The target is an ArnR1-like winged helix-turn-helix domain-containing protein from Nitrososphaerota: MSERWSPEDNETLWPWLLRGIYEMKGGVVGRTVLMTNVVEYIKAKNYWGNELELEKYLRINAGDSYRRNLYKITRWMIDRGFLRNHADFHEVSITRQGINMLGKHFPEFQ

The starting binder is an antibody Fv: VH: EVQLVQSGAEVKKPGESLKISCKGSGYTFTDYAYGWVRQMPGKGLEWMGMIYPARSKTYYSEKFKVQVTISADKSISTAYLQWSSLKASDTAMYYCARDLSRKSPFYGYWGQGTLVTVSS VL: DIVMTQTPLSLSVTPGQPASISCRSSQSLLSRLGRTLLHWYLQKPGQSPQLLIYEASNRASGVPDRFSGSGSGTDFTLKISRVEAEDVGVYYCMQTISSTYTFGQGTKVEIK

The predicted pose of the binder on its target:
Amino acid sequence: MSERWSPEDNETLWPWLLRGIYEMKGGVVGRTVLMTNVVEYIKAKNYWGNELELEKYLRINAGDSYRRNLYKITRWMIDRGFLRNHADFHEVSITRQGINMLGKHFPEFQ
Amino acid sequence: EVQLVQSGAEVKKPGESLKISCKGSGYTFTDYAYGWVRQMPGKGLEWMGMIYPARSKTYYSEKFKVQVTISADKSISTAYLQWSSLKASDTAMYYCARDLSRKSPFYGYWGQGTLVTVSS
Amino acid sequence: DIVMTQTPLSLSVTPGQPASISCRSSQSLLSRLGRTLLHWYLQKPGQSPQLLIYEASNRASGVPDRFSGSGSGTDFTLKISRVEAEDVGVYYCMQTISSTYTFGQGTKVEIK
């Protein structure tokens, strides 16, 4: 079993993080969001049904691992063109490509 | 090797307190959640609750929420199930269990069980 | 709490014959991350429970391929293609989509 961030974690989490960014209007009329606030938004909306899954994936309670994991997925999403980096892989906005990918992943966004 | 070792069998009288333990070894204790499961004589499994020791976050079945306390001591890698006042209906086998992995919200490892007998 | 209903509650099987156990949940067990949080456990006589199938269809390590799980949403099935004497015990489904987990009532499997 893996104790570290893996490539599969990126594939599991990017659609939901991107959805949170979009719903917080990160990228509408130049608006940006902080990735830590996106995580808190998703927890409050309870998108994952059981918040324990999110806490385990990101290791929210484990300090250094949380910051590293969040940076890894954020960087990965920026590298894919889903997000634009505004500061330190922490302040981001969704790109047009990101919106397009969100629509492909979630039919209700078509 | 992942191991969960529970405390030994208990024979108690109604009204007495009890704290039973589940010690984890072979891994980093605080990386996982731990559940307690009751099995009354001849009956099925009942989930009682769980703890995530890293921040002492607990969840309880509504049935057991006011009847037991779940806790952990991170310094000795041990989870606990505790009653302040036992009843004869608490007679059962009690299992502790750990999640299969950090990303898997379901039990992959089980303790050997602790038989608790409560009789007048 | 999410109610988990197993059928049958008892099953007597001739060795070598197939067995099938149904589990139905009172609500969907599909998580927002696309995982089906339905699991099967076997408790052999005198033993602790052991994980058999996780996330509806994945066999746990060391579980023979005569065991298979299927289903989605609210309806799930565990199948044993050829029951052996060592398969005797009580089978439980369990949901973990909620922070308050629940087991089914159990299905006792015996050899005729």

The site spans the target's N-terminal residues, a helix bearing W16, and the stretch from K43 to N61, rich in aromatic and charged side chains. Binder residues are marked HC (heavy chain) or LC (light chain), and unmarked residues are the target's. Numbering is sequential along each chain. All structures and binding effects here are computed and would need testing by experiment.

## Mutant 1

What does LC R32P do in CDR-L1? Predicted binding is improved. The starting antibody has no reliable placement, whereas LC P32 rests against target W16 and W48, with a backbone hydrogen bond to W16. A compact, nonpolar ring plausibly suits these tryptophans better than a flexible, charged arginine. This mutant becomes the parent sequence.

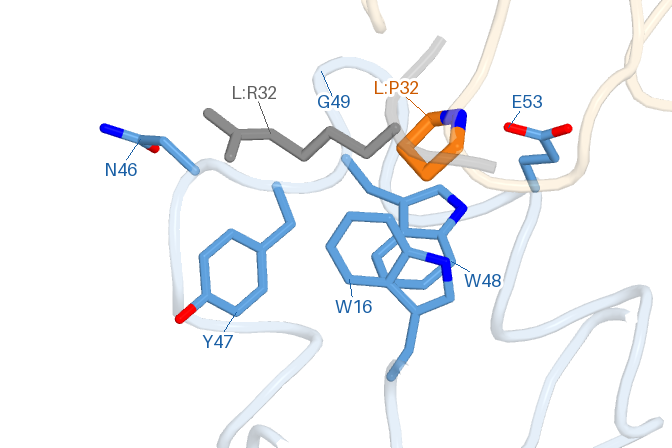
LC R32P near W16 and W48, with the old side chain gray, the new one orange and target residues blue. Throughout, dashed lines are the polar contacts of just the one model drawn; the description keeps to bonds found in a majority of the models.

## Mutant 2

How does HC S101I in CDR-H3 fare alongside LC S99N in CDR-L3? The pair is predicted to be strongly deleterious. In the parent sequence, HC S101 touches target M1 and hydrogen-bonds through its backbone to K56, while LC S99 pairs backbones with G49. The mutant cannot be placed with confidence, perhaps because a larger side chain crowds one of these close approaches.

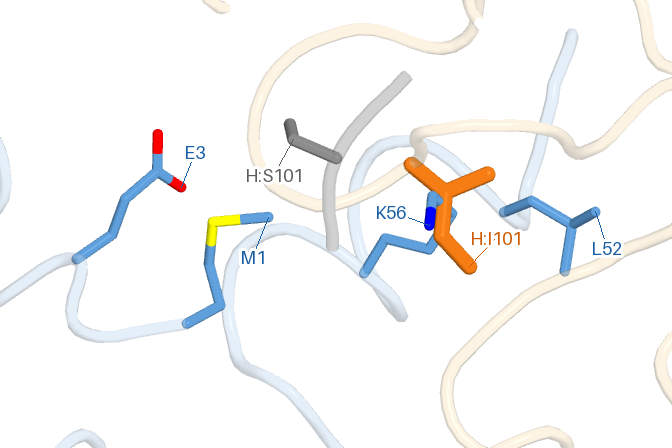
HC S101I, overlaid on the parent pose near target M1 and K56.

## Mutant 3

What follows from HC Y32M in CDR-H1 with HC K103F in CDR-H3? Predicted binding is greatly reduced, and no dependable pose emerges. HC Y32 only grazes target K56, but HC K103 lies against E3 and forms a salt bridge with D9. Phenylalanine seems a poor match for that acidic patch, though neither substitution is tested alone.

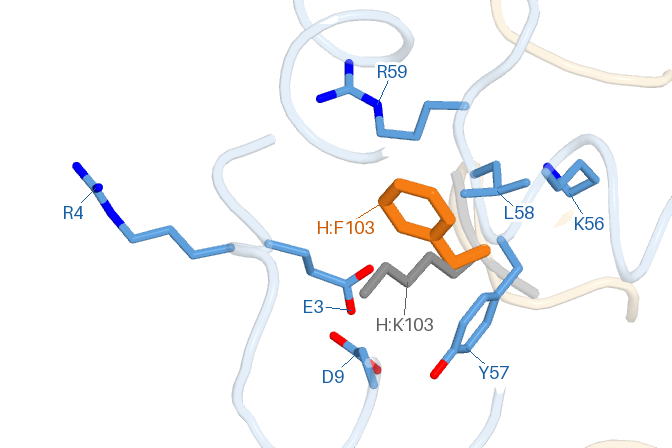
HC K103F, overlaid on the parent pose near target E3 and D9.

## Mutant 4

And if HC K103E is paired with LC T96D in CDR-L3? This mutant is far inferior by the score, with an uncertain placement. Glutamate would face target E3 and D9 with a like charge, suggesting repulsion. The aspartate may also disturb the backbone hydrogen bond from LC T96 to N50.

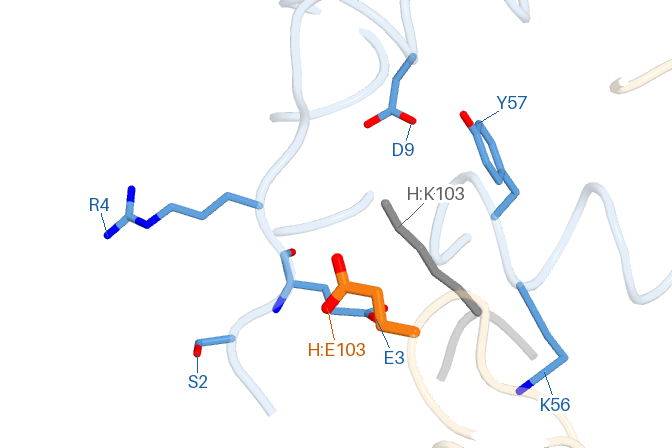
HC K103E, overlaid on the parent pose near target E3, R4 and D9.

## Mutant 5

What is the effect of HC R102P in CDR-H3? It is predicted to be highly deleterious. HC R102 makes a backbone hydrogen bond to target K56 and leans on R59 despite their shared charge. With proline, no convincing complex forms. Lost packing or a stiffer loop could matter in this background, but the contacts do not settle the cause.

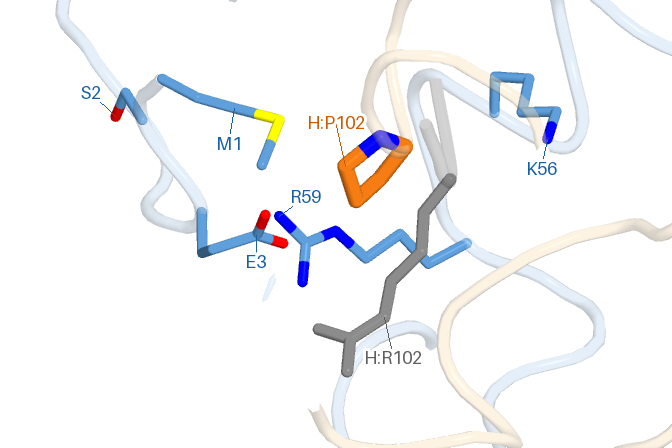
HC R102P beside target K56 and R59.

## Mutant 6

How do HC R55Y in CDR-H2 and LC S98D in CDR-L3 perform together? Predicted binding is sharply reduced, leaving the pose unresolved. HC R55, although near the positive K43, forms a salt bridge with target E55 and contacts N61. LC S98 merely brushes G49 and N50. Losing the bridge is one plausible cause, and the added negative charge is another.

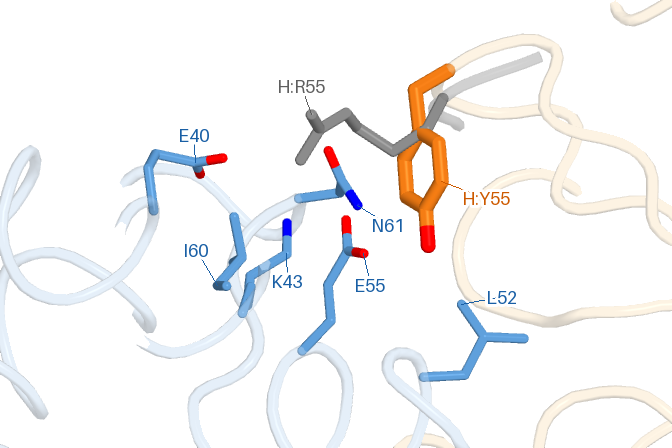
HC R55Y, overlaid on the parent pose near target K43, E55 and N61.

## Mutant 7

What about HC K57R in CDR-H2 with HC P105H in CDR-H3? By the score, the combination is far inferior, and it finds no clear binding mode. HC K57 forms a salt bridge with target E51, and HC P105 sits against E53. Arginine preserves the charge, so suspicion leans toward the histidine's fit, although either could be responsible.

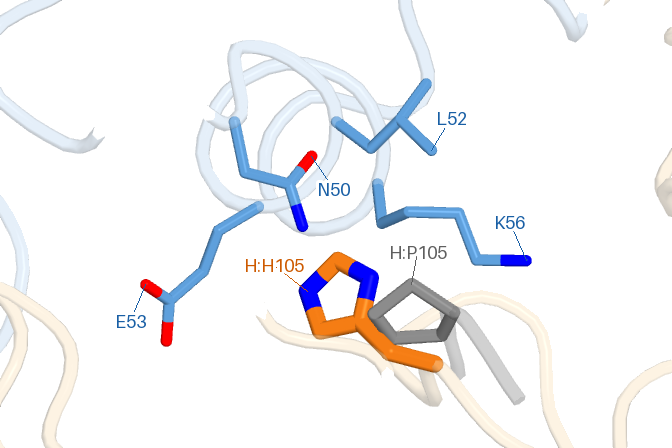
HC P105H among target N50, L52, E53 and K56.

## Mutant 8

What happens when HC R102P comes with LC I97R in CDR-L3? Predicted binding is improved, and both substitutions enter the parent sequence.

LC R97 keeps isoleucine's backbone pairing with target N50 and adds hydrogen bonds to the backbone of Y47 and W48, a task suited to arginine's reach and donor groups. HC P102 retains the backbone bond to K56 without placing a positive charge beside R59. Elsewhere, HC R55 gains a salt bridge with E40, while the links from HC S101 to K56, HC K103 to D9 and LC R35 to E53 are lost. Only LC I97R distinguishes this from mutant 5, so it accounts for the reversal.

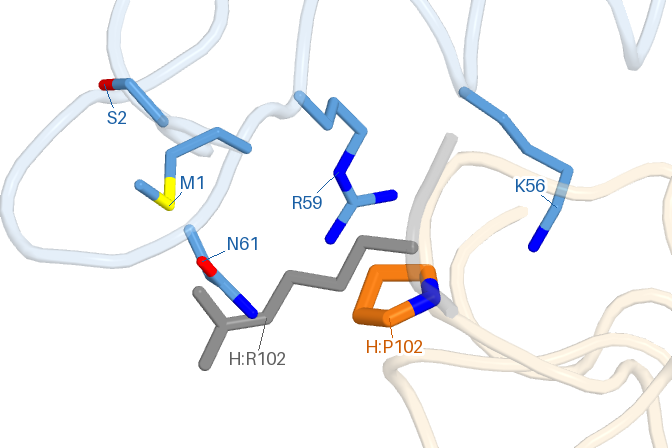
HC R102P beside target K56, R59 and N61.

## Mutant 9

Where do HC Y52D in CDR-H2 and HC D99E in CDR-H3 leave the design? Its predicted binding is greatly reduced, with no trustworthy pose. HC Y52 lies against target L52 and E55 and hydrogen-bonds to R59, while HC D99 forms a salt bridge with K56. Aspartate would trade aromatic packing for likely repulsion from E55, and the longer glutamate might misalign the bridge.

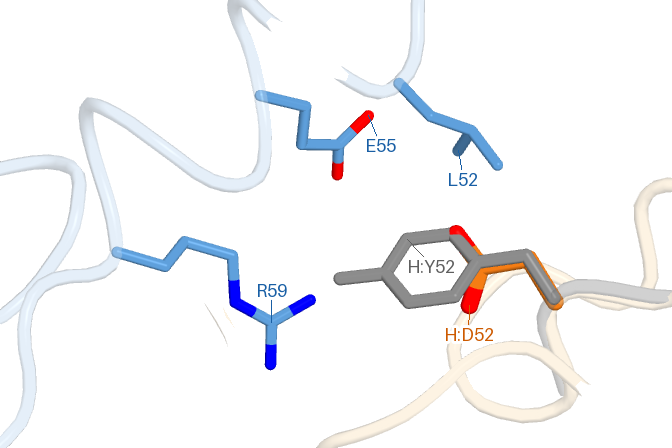
HC Y52D, overlaid on the parent pose near target L52, E55 and R59.

## Mutant 10

How does the interface respond to HC A33Y in CDR-H1? The substitution is predicted to be severely deleterious. Alanine makes only glancing contact with target L52 and K56, and the mutant has no settled placement. Light contact need not mean spare room, and tyrosine is probably too bulky here.

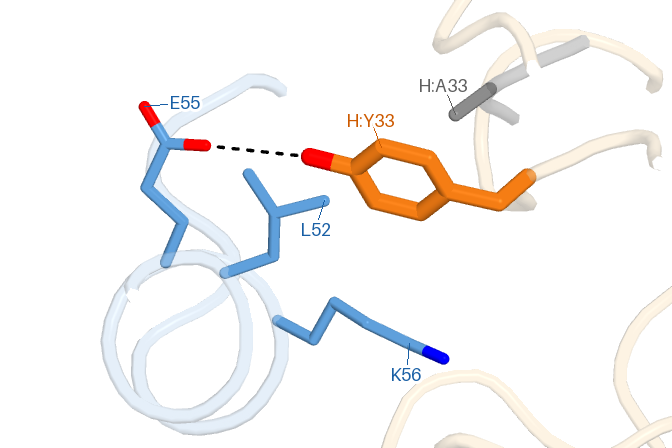
HC A33Y facing target L52, E55 and K56.

## Mutant 11

What results from HC P105V with LC T96Q? The mutant is much inferior by the score. HC V105 only skims target E53 and K56, where proline was seated against E53, and LC Q96 preserves the backbone bond to N50. Other contacts rearrange: HC K103 regains D9, but the bonds from HC P102 to K56, LC R97 to Y47 and HC R55 to E40 disappear. Looser packing may contribute, though these mixed changes do not fully explain so large a drop.

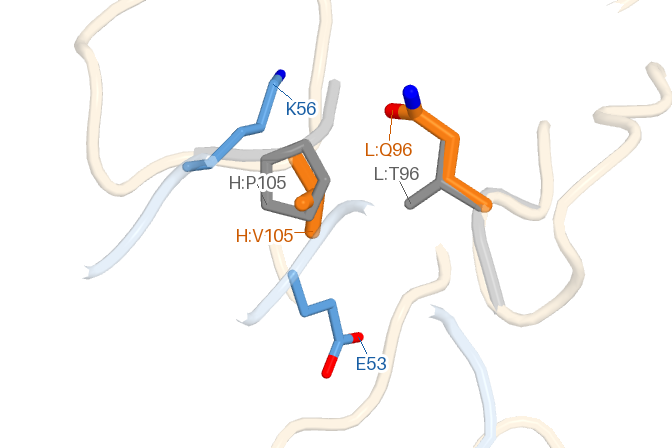
The HC P105V, LC T96Q mutant near target E53 and K56, with the parent overlaid on the new pose.

## Mutant 12

How does HC P102W fare with LC L33G in CDR-L1? Predicted binding is heavily reduced, and the pose becomes uncertain. LC L33 nestles among target T12, W48, E53 and Y57, packing that glycine cannot supply. Tryptophan could also displace the backbone through which HC P102 bonds to K56.

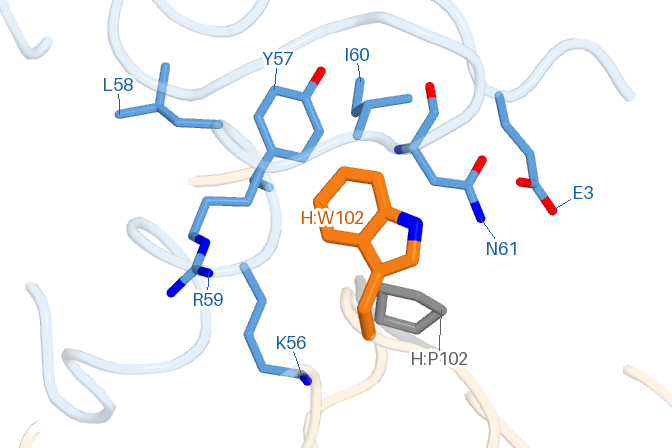
HC P102W, overlaid on the parent pose near target E3, K56 and R59.

## Mutant 13

What do HC P105L and LC S99G do together? They are predicted to be strongly beneficial, and both are carried forward.

Where proline contacted target E53, HC L105 reaches N50, L52, E53 and K56. Leucine may fill this space better than the shorter proline and valine or the flat, polar histidine. LC G99 pairs backbones with G49, which serine only brushes in the parent sequence, though it made that bond earlier. HC D31 also gains a salt bridge with R59, and HC P102 settles against E3 and R59. The two substitutions' contributions cannot be separated.

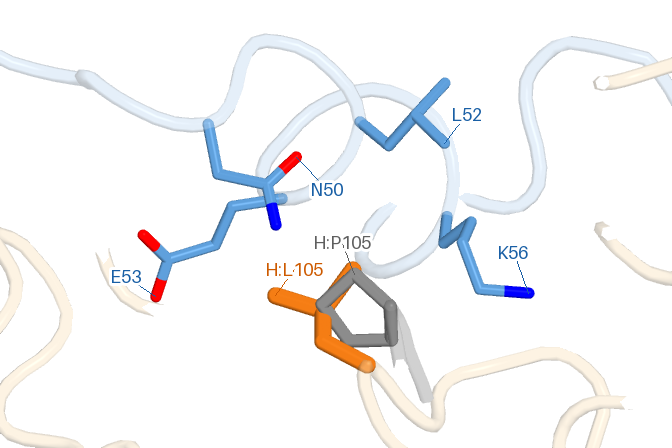
HC P105L among target N50, L52, E53 and K56.

## Mutant 14

What does HC Y52R do by itself? Predicted binding is greatly reduced. Arginine forms a salt bridge with target E55 but gives up tyrosine's packing against L52 and E55 and its hydrogen bond, now to N61. The bridge from HC D31 to R59 also goes, along with some packing by HC R55 and HC L105. Complementary charge apparently cannot replace the ring's fit.

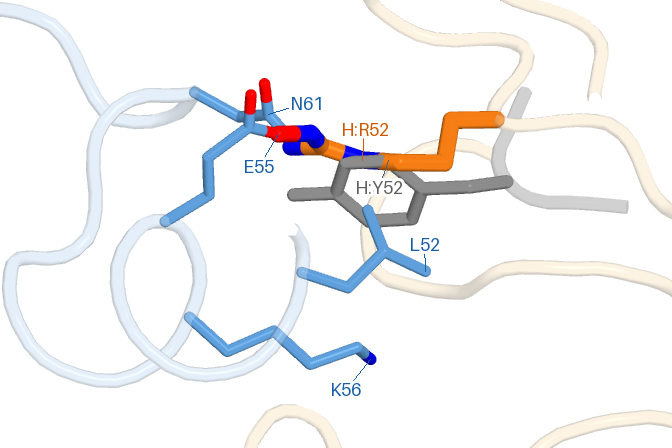
HC Y52R near target L52, E55 and N61.

## What the target wants

Mutant 13 is the best overall, far superior to the start by the score. It carries HC R102P, HC P105L, LC R32P, LC I97R and LC S99G: VH: EVQLVQSGAEVKKPGESLKISCKGSGYTFTDYAYGWVRQMPGKGLEWMGMIYPARSKTYYSEKFKVQVTISADKSISTAYLQWSSLKASDTAMYYCARDLSPKSLFYGYWGQGTLVTVSS VL: DIVMTQTPLSLSVTPGQPASISCRSSQSLLSPLGRTLLHWYLQKPGQSPQLLIYEASNRASGVPDRFSGSGSGTDFTLKISRVEAEDVGVYYCMQTRSGTYTFGQGTKVEIK

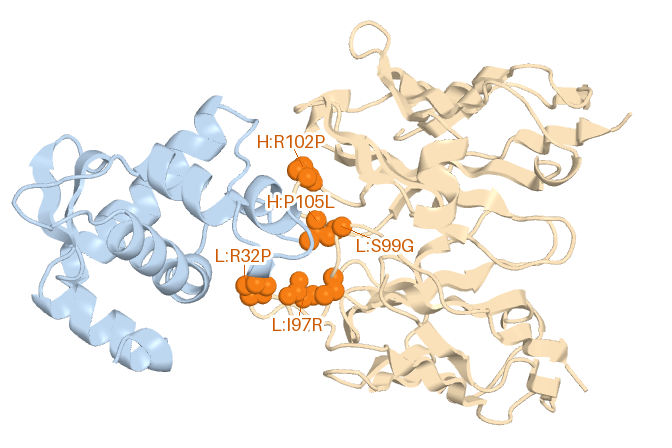
The final complex, with the target pale blue, the binder pale orange and side chains that differ from the start as orange spheres.

The predictions favor nonpolar side chains of fitting shape: LC P32 and LC L33 on the aromatic patch around target W48, and HC L105 against L52 and its neighbors. They also favor tyrosine at HC 52 and a small residue at HC 33. Along target Y47 to N50, they prefer hydrogen bonds from the backbone of LC T96, LC R97 and LC G99, with the arginine side chain reaching the target's backbone.

Matching charges complete the modelled interface. HC R55, HC K57 and LC R35 meet target E55, E51 and E53 respectively, HC D31 and HC D99 meet R59 and K56, and HC K103 lies beside E3.

The clearest things to avoid are tyrosine at HC 33, arginine at HC 52, and proline at HC 102 without LC R97. Less directly, paired substitutions argue against removing the positive charge at HC 55 or HC 103, stripping the side chain from LC 33, or enlarging HC 101 or LC 99.